# Mutations in a nanobody designed against a DUF559 domain-containing protein

The target is a DUF559 domain-containing protein from Thiotrichales.

Target sequence: MYPWDKLPQNNRLKVYARELRKSGNLSEVLLWQELKAKQLLGFKFDRQKIIGHYIVDFYCHSLGVVIEVDGYSHDFKVAYDAERESYLRQYQLQVIHILDQDVKRNLQGVMDYLKCVLAFRLQSIDGRYMPRI

Starting nanobody, numbered sequentially rather than by an antibody scheme: QVQLQESGGGLVQAGGSLRLSCAAAGRTLLVDGMGWFRQAPGKEREFVGTMRLIIGSTYYADSVKGRFIISRDNAKNTVYLQMNSLKPEDTAVYYCAASRLGSGGVGRVDYWGQGTQVTVSS

Modelled complex:
């Protein structure tokens, strides 16, 4: 049983999450076309997943992974939304940040990166697990 | 454990150029980001630029954009910082920085080099 098996719900956000799924920006649309239907290593992703007070861009339940598509930041400080990050990490979720520009300019490179990160995450969440590679 | 070794620092006149190198050693297969920070006397360490090694993209602070260029030598686990049109304001200790694959958000640094002094005289 993983800490993210019991994520908090929030019915007040259901309408907002539904609207976000209809109106995703280009980078979110492009990334979803690669993630949907278990295309990435067989993992299922949900779009605009409600986790307590927040709605995250993409979520993989089996790995406890959140993917966030971020705008460019020239100062590269980690704590731009420290409350959001801390909230998600309290459930031991891994939050992967992908730059909007990287999705638009090199989607294949982003997908190669995600393959590596997800494979590493799978190994790390269960030390006794021996994946077929 | 990843070790980072900078080289190429020194004294240069304003308007000149200098090229820094950062070589990574150790468990380098999991390094995905390499870049540069700098710290001038009395100031906080600030971001200069970075390269995403798997994706191949580069990003720069506004203060150096168009003047500094990050490149790499894939065969040697080495990243370079070509610094052109140098100004006295670029005077600082320059640190190589690296991030592990899967370490978290953009701009996270997992490993630091020791730093190399760059001094730009007027």
């Amino acid at each position: 049983m993983y800490p993210w098996d019991k994520l908090p719900q929030n019915n007040r956000l259901k309408v907002y999450a539904r609207e976000l799924r209809k109106s995703g920006n280009l980078s979110e649309v492009l990334l979803w076309q690669e993630l949907k239907a278990k295309q990435l290593l067989g993992f299922k992703f949900d779009r605009q997943k409600i986790i307590g007070h927040y709605i995250v861009d993409f979520y993989c339940h089996s790995l406890g992974v959140v993917i966030e598509v971020d705008g460019y930041s020239h100062d590269f400080k980690v704590a731009y939304d420290a409350e959001r990050e801390s909230y998600l990490r309290q459930y031991q979720l891994q939050v992967i940040h992908i730059l909007d520009q990287d999705v638009k300019r090199n989607l294949q490179g982003v997908m190669d990166y995600l393959k590596c990160v997800l494979a590493f995450r799978l190994q790390s969440i269960d030390g006794r697990y021996m994946p077929r590679i | 454990q990843v070790q980072l070794q900078e080289s190429g620092g020194g004294l240069v006149q304003a308007g000149g150029s200098l090229r820094l190198s950062c070589a990574a050693a150790g468990r380098t297969l999991l390094v995905d980001g390499m870049g540069w920070f700098r710290q001038a006397p009395g100031k906080e360490r600030e971001f200069v630029g970075t390269m995403r090694l798997i994706i191949g993209s580069t990003y720069y602070a506004d203060s150096v954009k168009g003047r500094f260029i990050i490149s790499r030598d894939n065969a040697k686990n080495t990243v370079y910082l070509q610094m052109n049109s140098l100004k006295p304001e670029d005077t600082a200790v320059y640190y190589c920085a690296a991030s592990r694959l899967g370490s978290g958000g953009v701009g996270r640094v997992d490993y630091w080099g020791q730093g190399t002094q760059v001094t730009v005289s007027s």

All structures and binding outcomes here are predictions, with no experimental measurements behind them.

## Trial 1: S57->H

Binder S57, in CDR2, hydrogen-bonds to target D102. Variant S57->H is predicted to behave as a compromised binder relative to the starting design, which remains the template, the best design so far. The variant cannot be placed reliably on the target. An imidazole ring may be too bulky to replace the small hydroxyl beside the carboxylate.

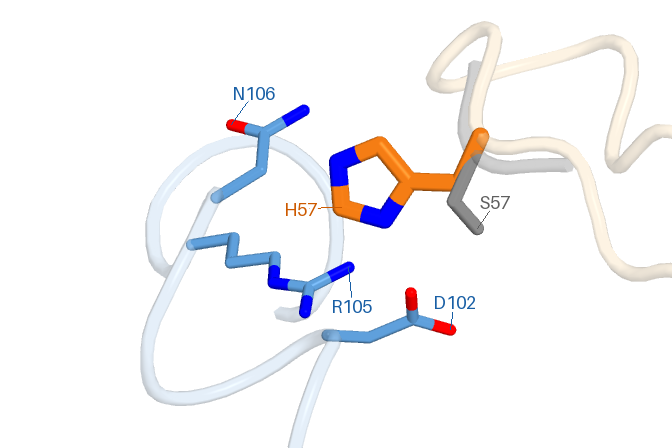
S57->H overlaid on the template pose near target D102, R105 and N106, with the old side chain gray, the new one orange and target residues blue. These views use one predicted model apiece and draw its polar contacts as dashes; the text goes by what most predictions agree on, which may be fewer bonds.

## Trial 2: G107->F

Binder G107, in CDR3, grazes target F76 and V78. Introduced into the template, G107->F produces no net change in predicted binding and is not kept. The new ring rests against target V78, a contact that apparently adds little here.

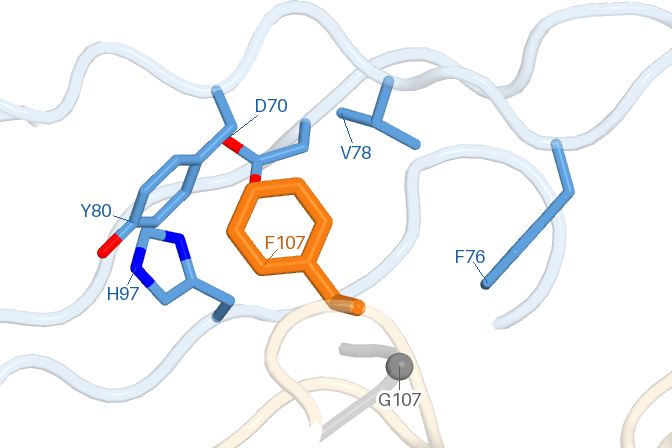
G107->F with target F76, V78 and Y80.

## Trial 3: I54->P

Binder I54, in CDR2, lies against Y113 on a target helix. For I54->P, predicted affinity is lower than the template's. No dependable binding mode emerges. Proline restricts the backbone and offers less hydrophobic reach, either of which could disturb the tyrosine contact.

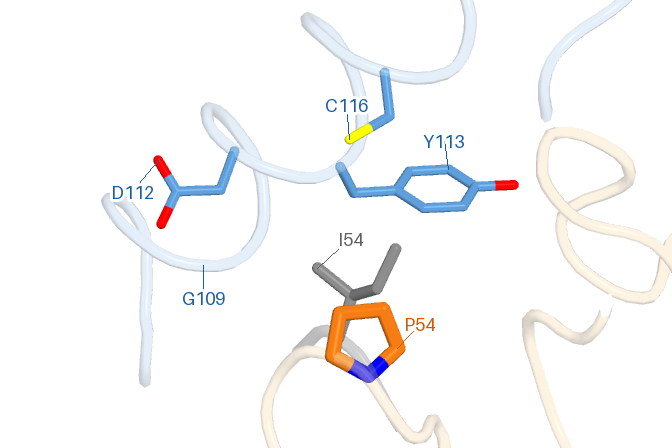
I54->P overlaid on the template pose, with target G109, D112, Y113 and C116.

## Trial 4: I54->H

Histidine now replaces the same isoleucine beside target Y113. The modelled effect of I54->H is to reduce binding. The variant's placement is uncertain, but a polar ring may suit this surface less well than an aliphatic side chain.

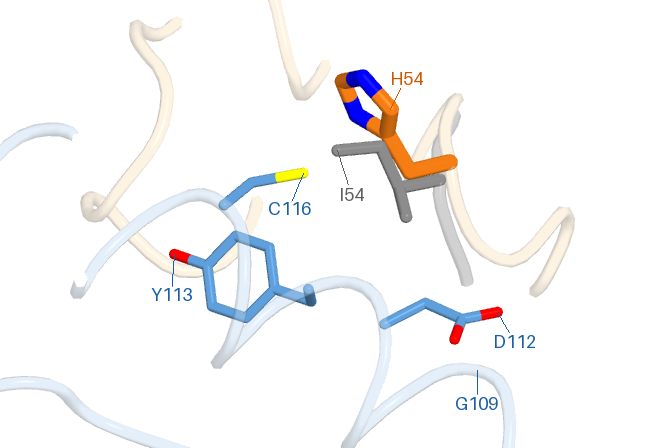
I54->H overlaid on the template pose, with target D112, Y113 and C116.

## Trial 5: Y59->F

Binder Y59, in CDR2, contacts target Y72, L99, Q101 and D102, and hydrogen-bonds to D102. The prediction for Y59->F is poorer binding. The complex is not well defined. Because phenylalanine lacks only the hydroxyl, losing the bond to D102 is the likely cause.

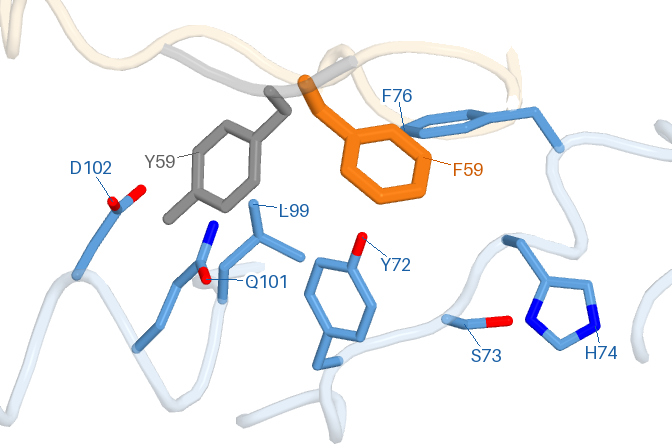
Y59->F with target Y72, L99, Q101 and D102.

## Trial 6: L29->F

Binder L29, in CDR1, has no consistent target contact. Variant L29->F is predicted to behave as an improved binder and becomes the template. F29 only brushes target F120, which hardly explains the gain; an effect on the shape of CDR1 is possible.

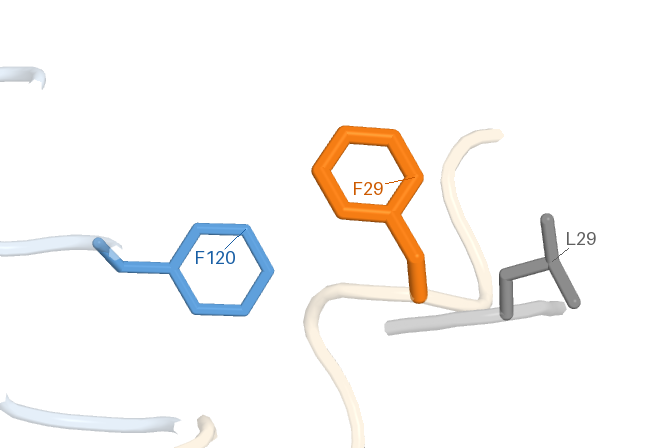
L29->F with target F120.

## Trial 7: R52->K

Binder R52, in CDR2, forms a salt bridge with target D102. Introduced into the template, R52->K produces a gain in computed binding and is carried forward with F29. The pose shifts, and K52 lies against target L99 without the salt bridge. The slimmer lysine may let the nanobody settle in a way that outweighs the lost ion pair.

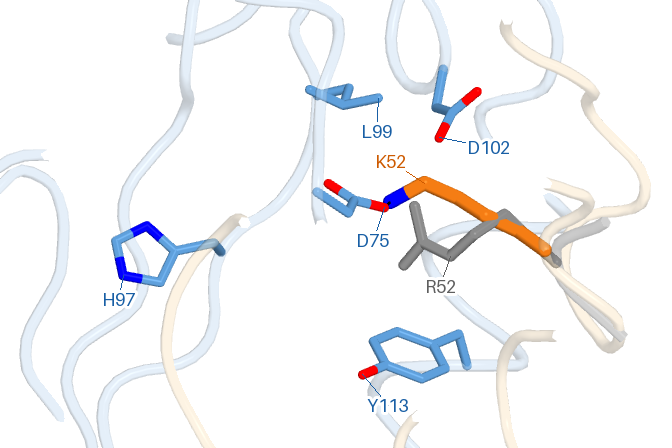
R52->K with target H97, L99, D102 and Y113.

## Trial 8: I54->F

In the new template, binder I54 contacts target C116 as well as Y113. For I54->F, expected affinity is lower, so isoleucine stays. F54 keeps these partners and also reaches target D112. Bringing a large nonpolar ring against an acidic residue may cost more than the added contact returns.

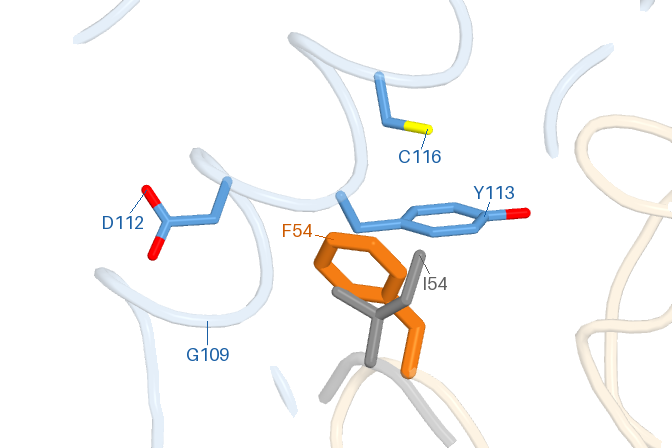
I54->F with target D112, Y113 and C116.

## Trial 9: V106->T

Binder V106, in CDR3, makes glancing contact with target F76. The predicted effect of V106->T is to reduce binding, and the template is unchanged. T106 sits against target H97 instead. Its hydroxyl may be poorly satisfied in this arrangement, although the contacts do not settle the cause.

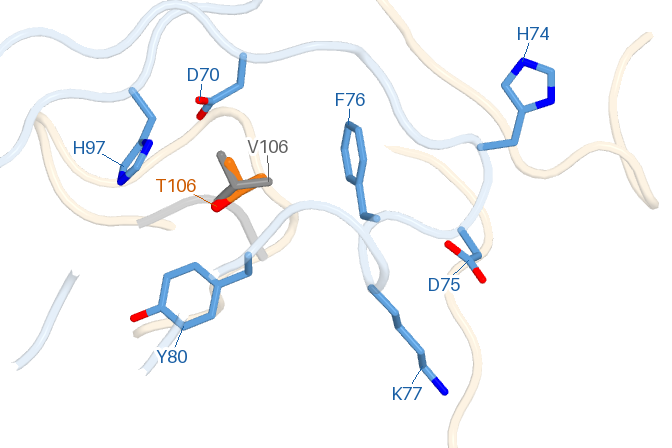
V106->T with target F76, Y80 and H97.

## Trial 10: I54->K

Lysine replaces binder I54, the neighbor of target Y113 and C116. The prediction for I54->K is much poorer binding. No reliable complex is obtained. A charge probably fits this largely nonpolar contact badly, and all the replacements tried here suggest a preference for isoleucine's shape and hydrophobicity.

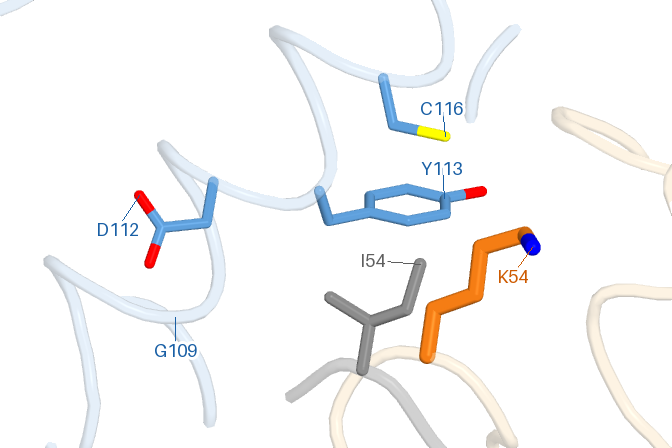
I54->K with target G109, D112, Y113 and C116.

## Trial 11: L30->Y, L101->I and S103->R

Binder L30, in CDR1, rests on target F120. In CDR3, binder L101 contacts target Y113, C116, V117 and F120, while binder S103 skims target R89. The variant carrying L30->Y, L101->I and S103->R is predicted to behave as a severely compromised binder. Its pose is unresolved. Reshaped packing around F120 or the bulky new charge could be responsible, but no single mutation can be blamed.

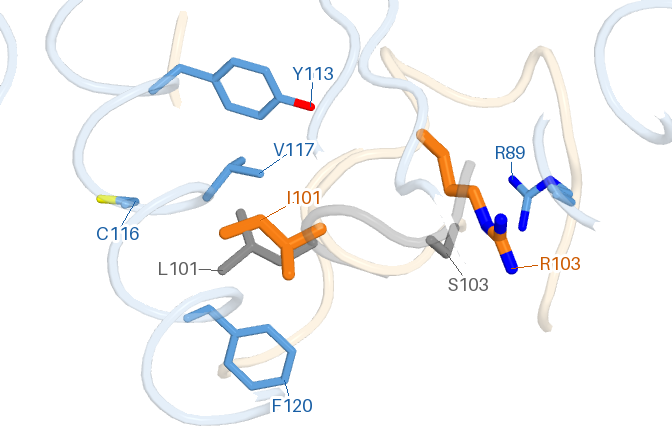
L101->I and S103->R with target R89, Y113, V117 and F120.

## Trial 12: S99->M

Binder S99, in CDR3, makes no sustained target contact. Introduced into the template, S99->M produces a large loss in predicted binding. The variant has no trustworthy pose, and direct contacts do not explain the loss. Methionine might crowd the base of the loop and alter its conformation.

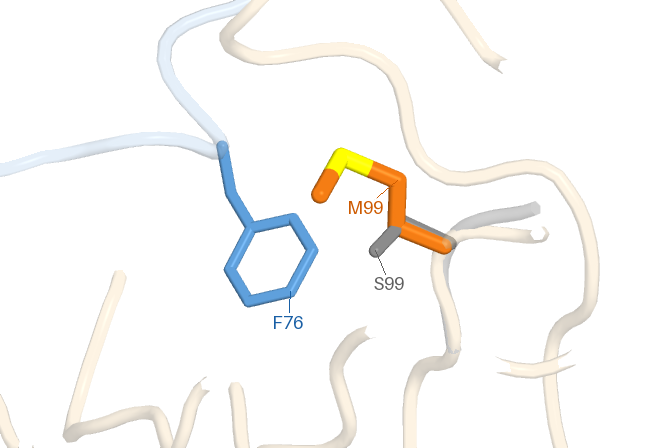
S99->M overlaid on the template pose, with target F76.

## Trial 13: I55->L

Binder I55, in CDR2, nestles among target D102, V110 and Y113 and makes a backbone hydrogen bond to target N106. For I55->L, computed affinity is far lower than the template's. The new contacts cannot be assigned with confidence. Since the two side chains are isomers, the site probably depends on where the chain branches.

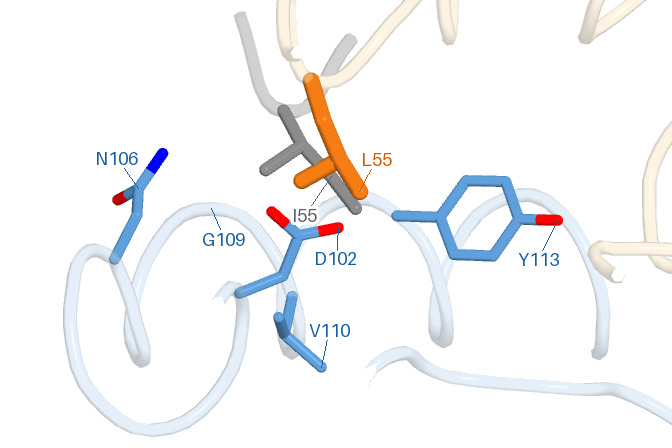
I55->L with target D102, N106, V110 and Y113.

## Trial 14: V106->T, G107->F and V109->P

In the template's CDR3, V106 lightly touches target F76, while G107 and V109 have no persistent target contact. The predicted effect of combining V106->T, G107->F and V109->P is to improve binding, and all three enter the template.

Binder T106, F107 and Y59 now press against target F76, while P109 still lacks a steady partner. Binder G104 gains a backbone-to-backbone hydrogen bond with target H97, and binder S103 a backbone hydrogen bond to target Y113. Binder K52 leaves target L99, and binder L101 leaves target Y113 and C116.

Alone, V106->T is unfavorable, and G107->F is neutral in the starting design. Proline may support a loop shape in which both become useful, but it is not tested separately, so the gain belongs to the combination.

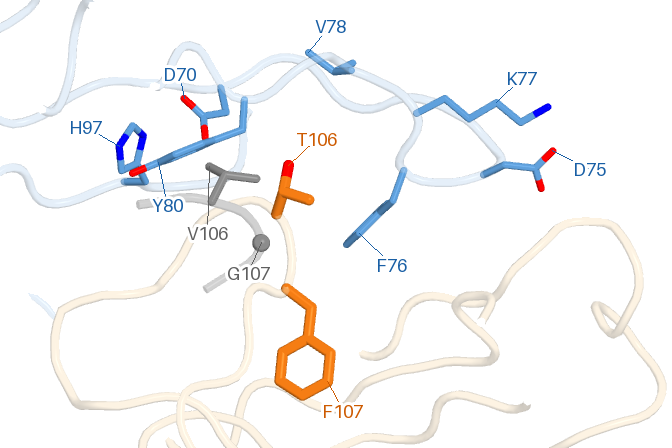
V106->T and G107->F with target F76, V78, Y80 and H97.

## Trial 15: I55->V, G102->P and F107->W

Binder I55 contacts target D102, V110 and Y113, with a backbone bond to target N106. In CDR3, binder G102 makes a backbone hydrogen bond to target Y113, and binder F107 meets target F76. The prediction for I55->V, G102->P and F107->W together is much poorer binding, so the template stands.

V55 loses target V110 but keeps its other partners, P102 trades the Y113 bond for contact with target V117, and W107 has no stable contact. Binder G104 loses its backbone bonds to target H97 and L99, and binder Y59 loses target Q101, although binder K52 and L101 regain target L99 and Y113, respectively. Disrupted backbone pairing and looser helix packing are plausible causes, but the mutations' contributions cannot be separated.

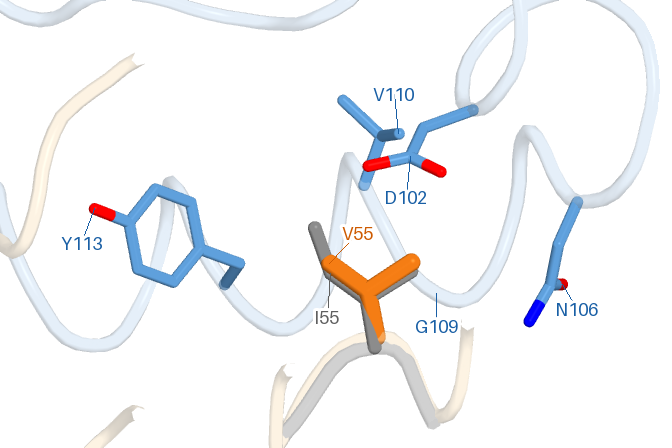
I55->V with target D102, N106, V110 and Y113.

## The final design and what the target favors

The best design comes from trial 14 and carries L29->F, R52->K, V106->T, G107->F and V109->P. It is predicted to bind far better than the starting nanobody, through a confidently modelled interface.

Final sequence: QVQLQESGGGLVQAGGSLRLSCAAAGRTFLVDGMGWFRQAPGKEREFVGTMKLIIGSTYYADSVKGRFIISRDNAKNTVYLQMNSLKPEDTAVYYCAASRLGSGGTFRPDYWGQGTQVTVSS

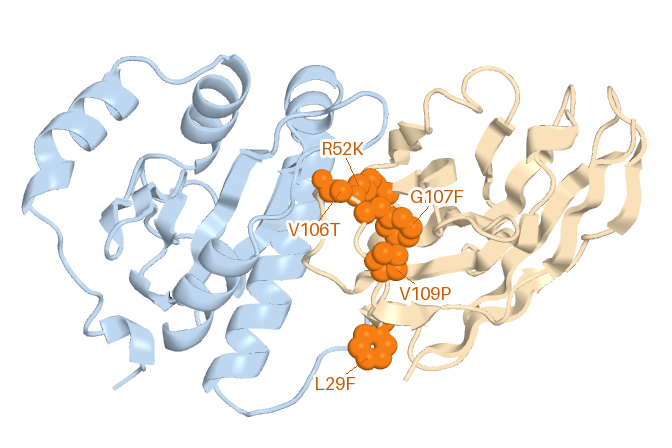
The final complex, with the target pale blue, the binder pale orange and side chains that differ from the start as orange spheres.

Around target D102, the predictions favor hydroxyl donors: a small serine at binder position 57 and a tyrosine at 59, whose ring also covers neighboring residues. The salt bridge to D102 appears dispensable, since lysine is preferred to arginine at binder position 52.

Along the target helix bearing Y113, they favor closely fitted aliphatic side chains, particularly isoleucine at binder positions 54 and 55. Binder L30 and L101 extend this packing to target F120, and binder D32 hydrogen-bonds to Y113. Phenylalanine is preferred at binder position 29, for unclear reasons.

At the target strand, they favor a CDR3 whose G104 and G105 pair with the backbone around target H97 and L99. Target F76 is surrounded by binder F47, T50, Y59, T106 and F107, the last two favored as part of a set with P109.

The predictions argue against proline, rings or lysine at binder position 54, leucine at 55, histidine at 57, loss of the hydroxyl at 59 and methionine at 99. They also suggest caution with combinations that alter the leucines near target F120 or disturb the CDR3 backbone bonds.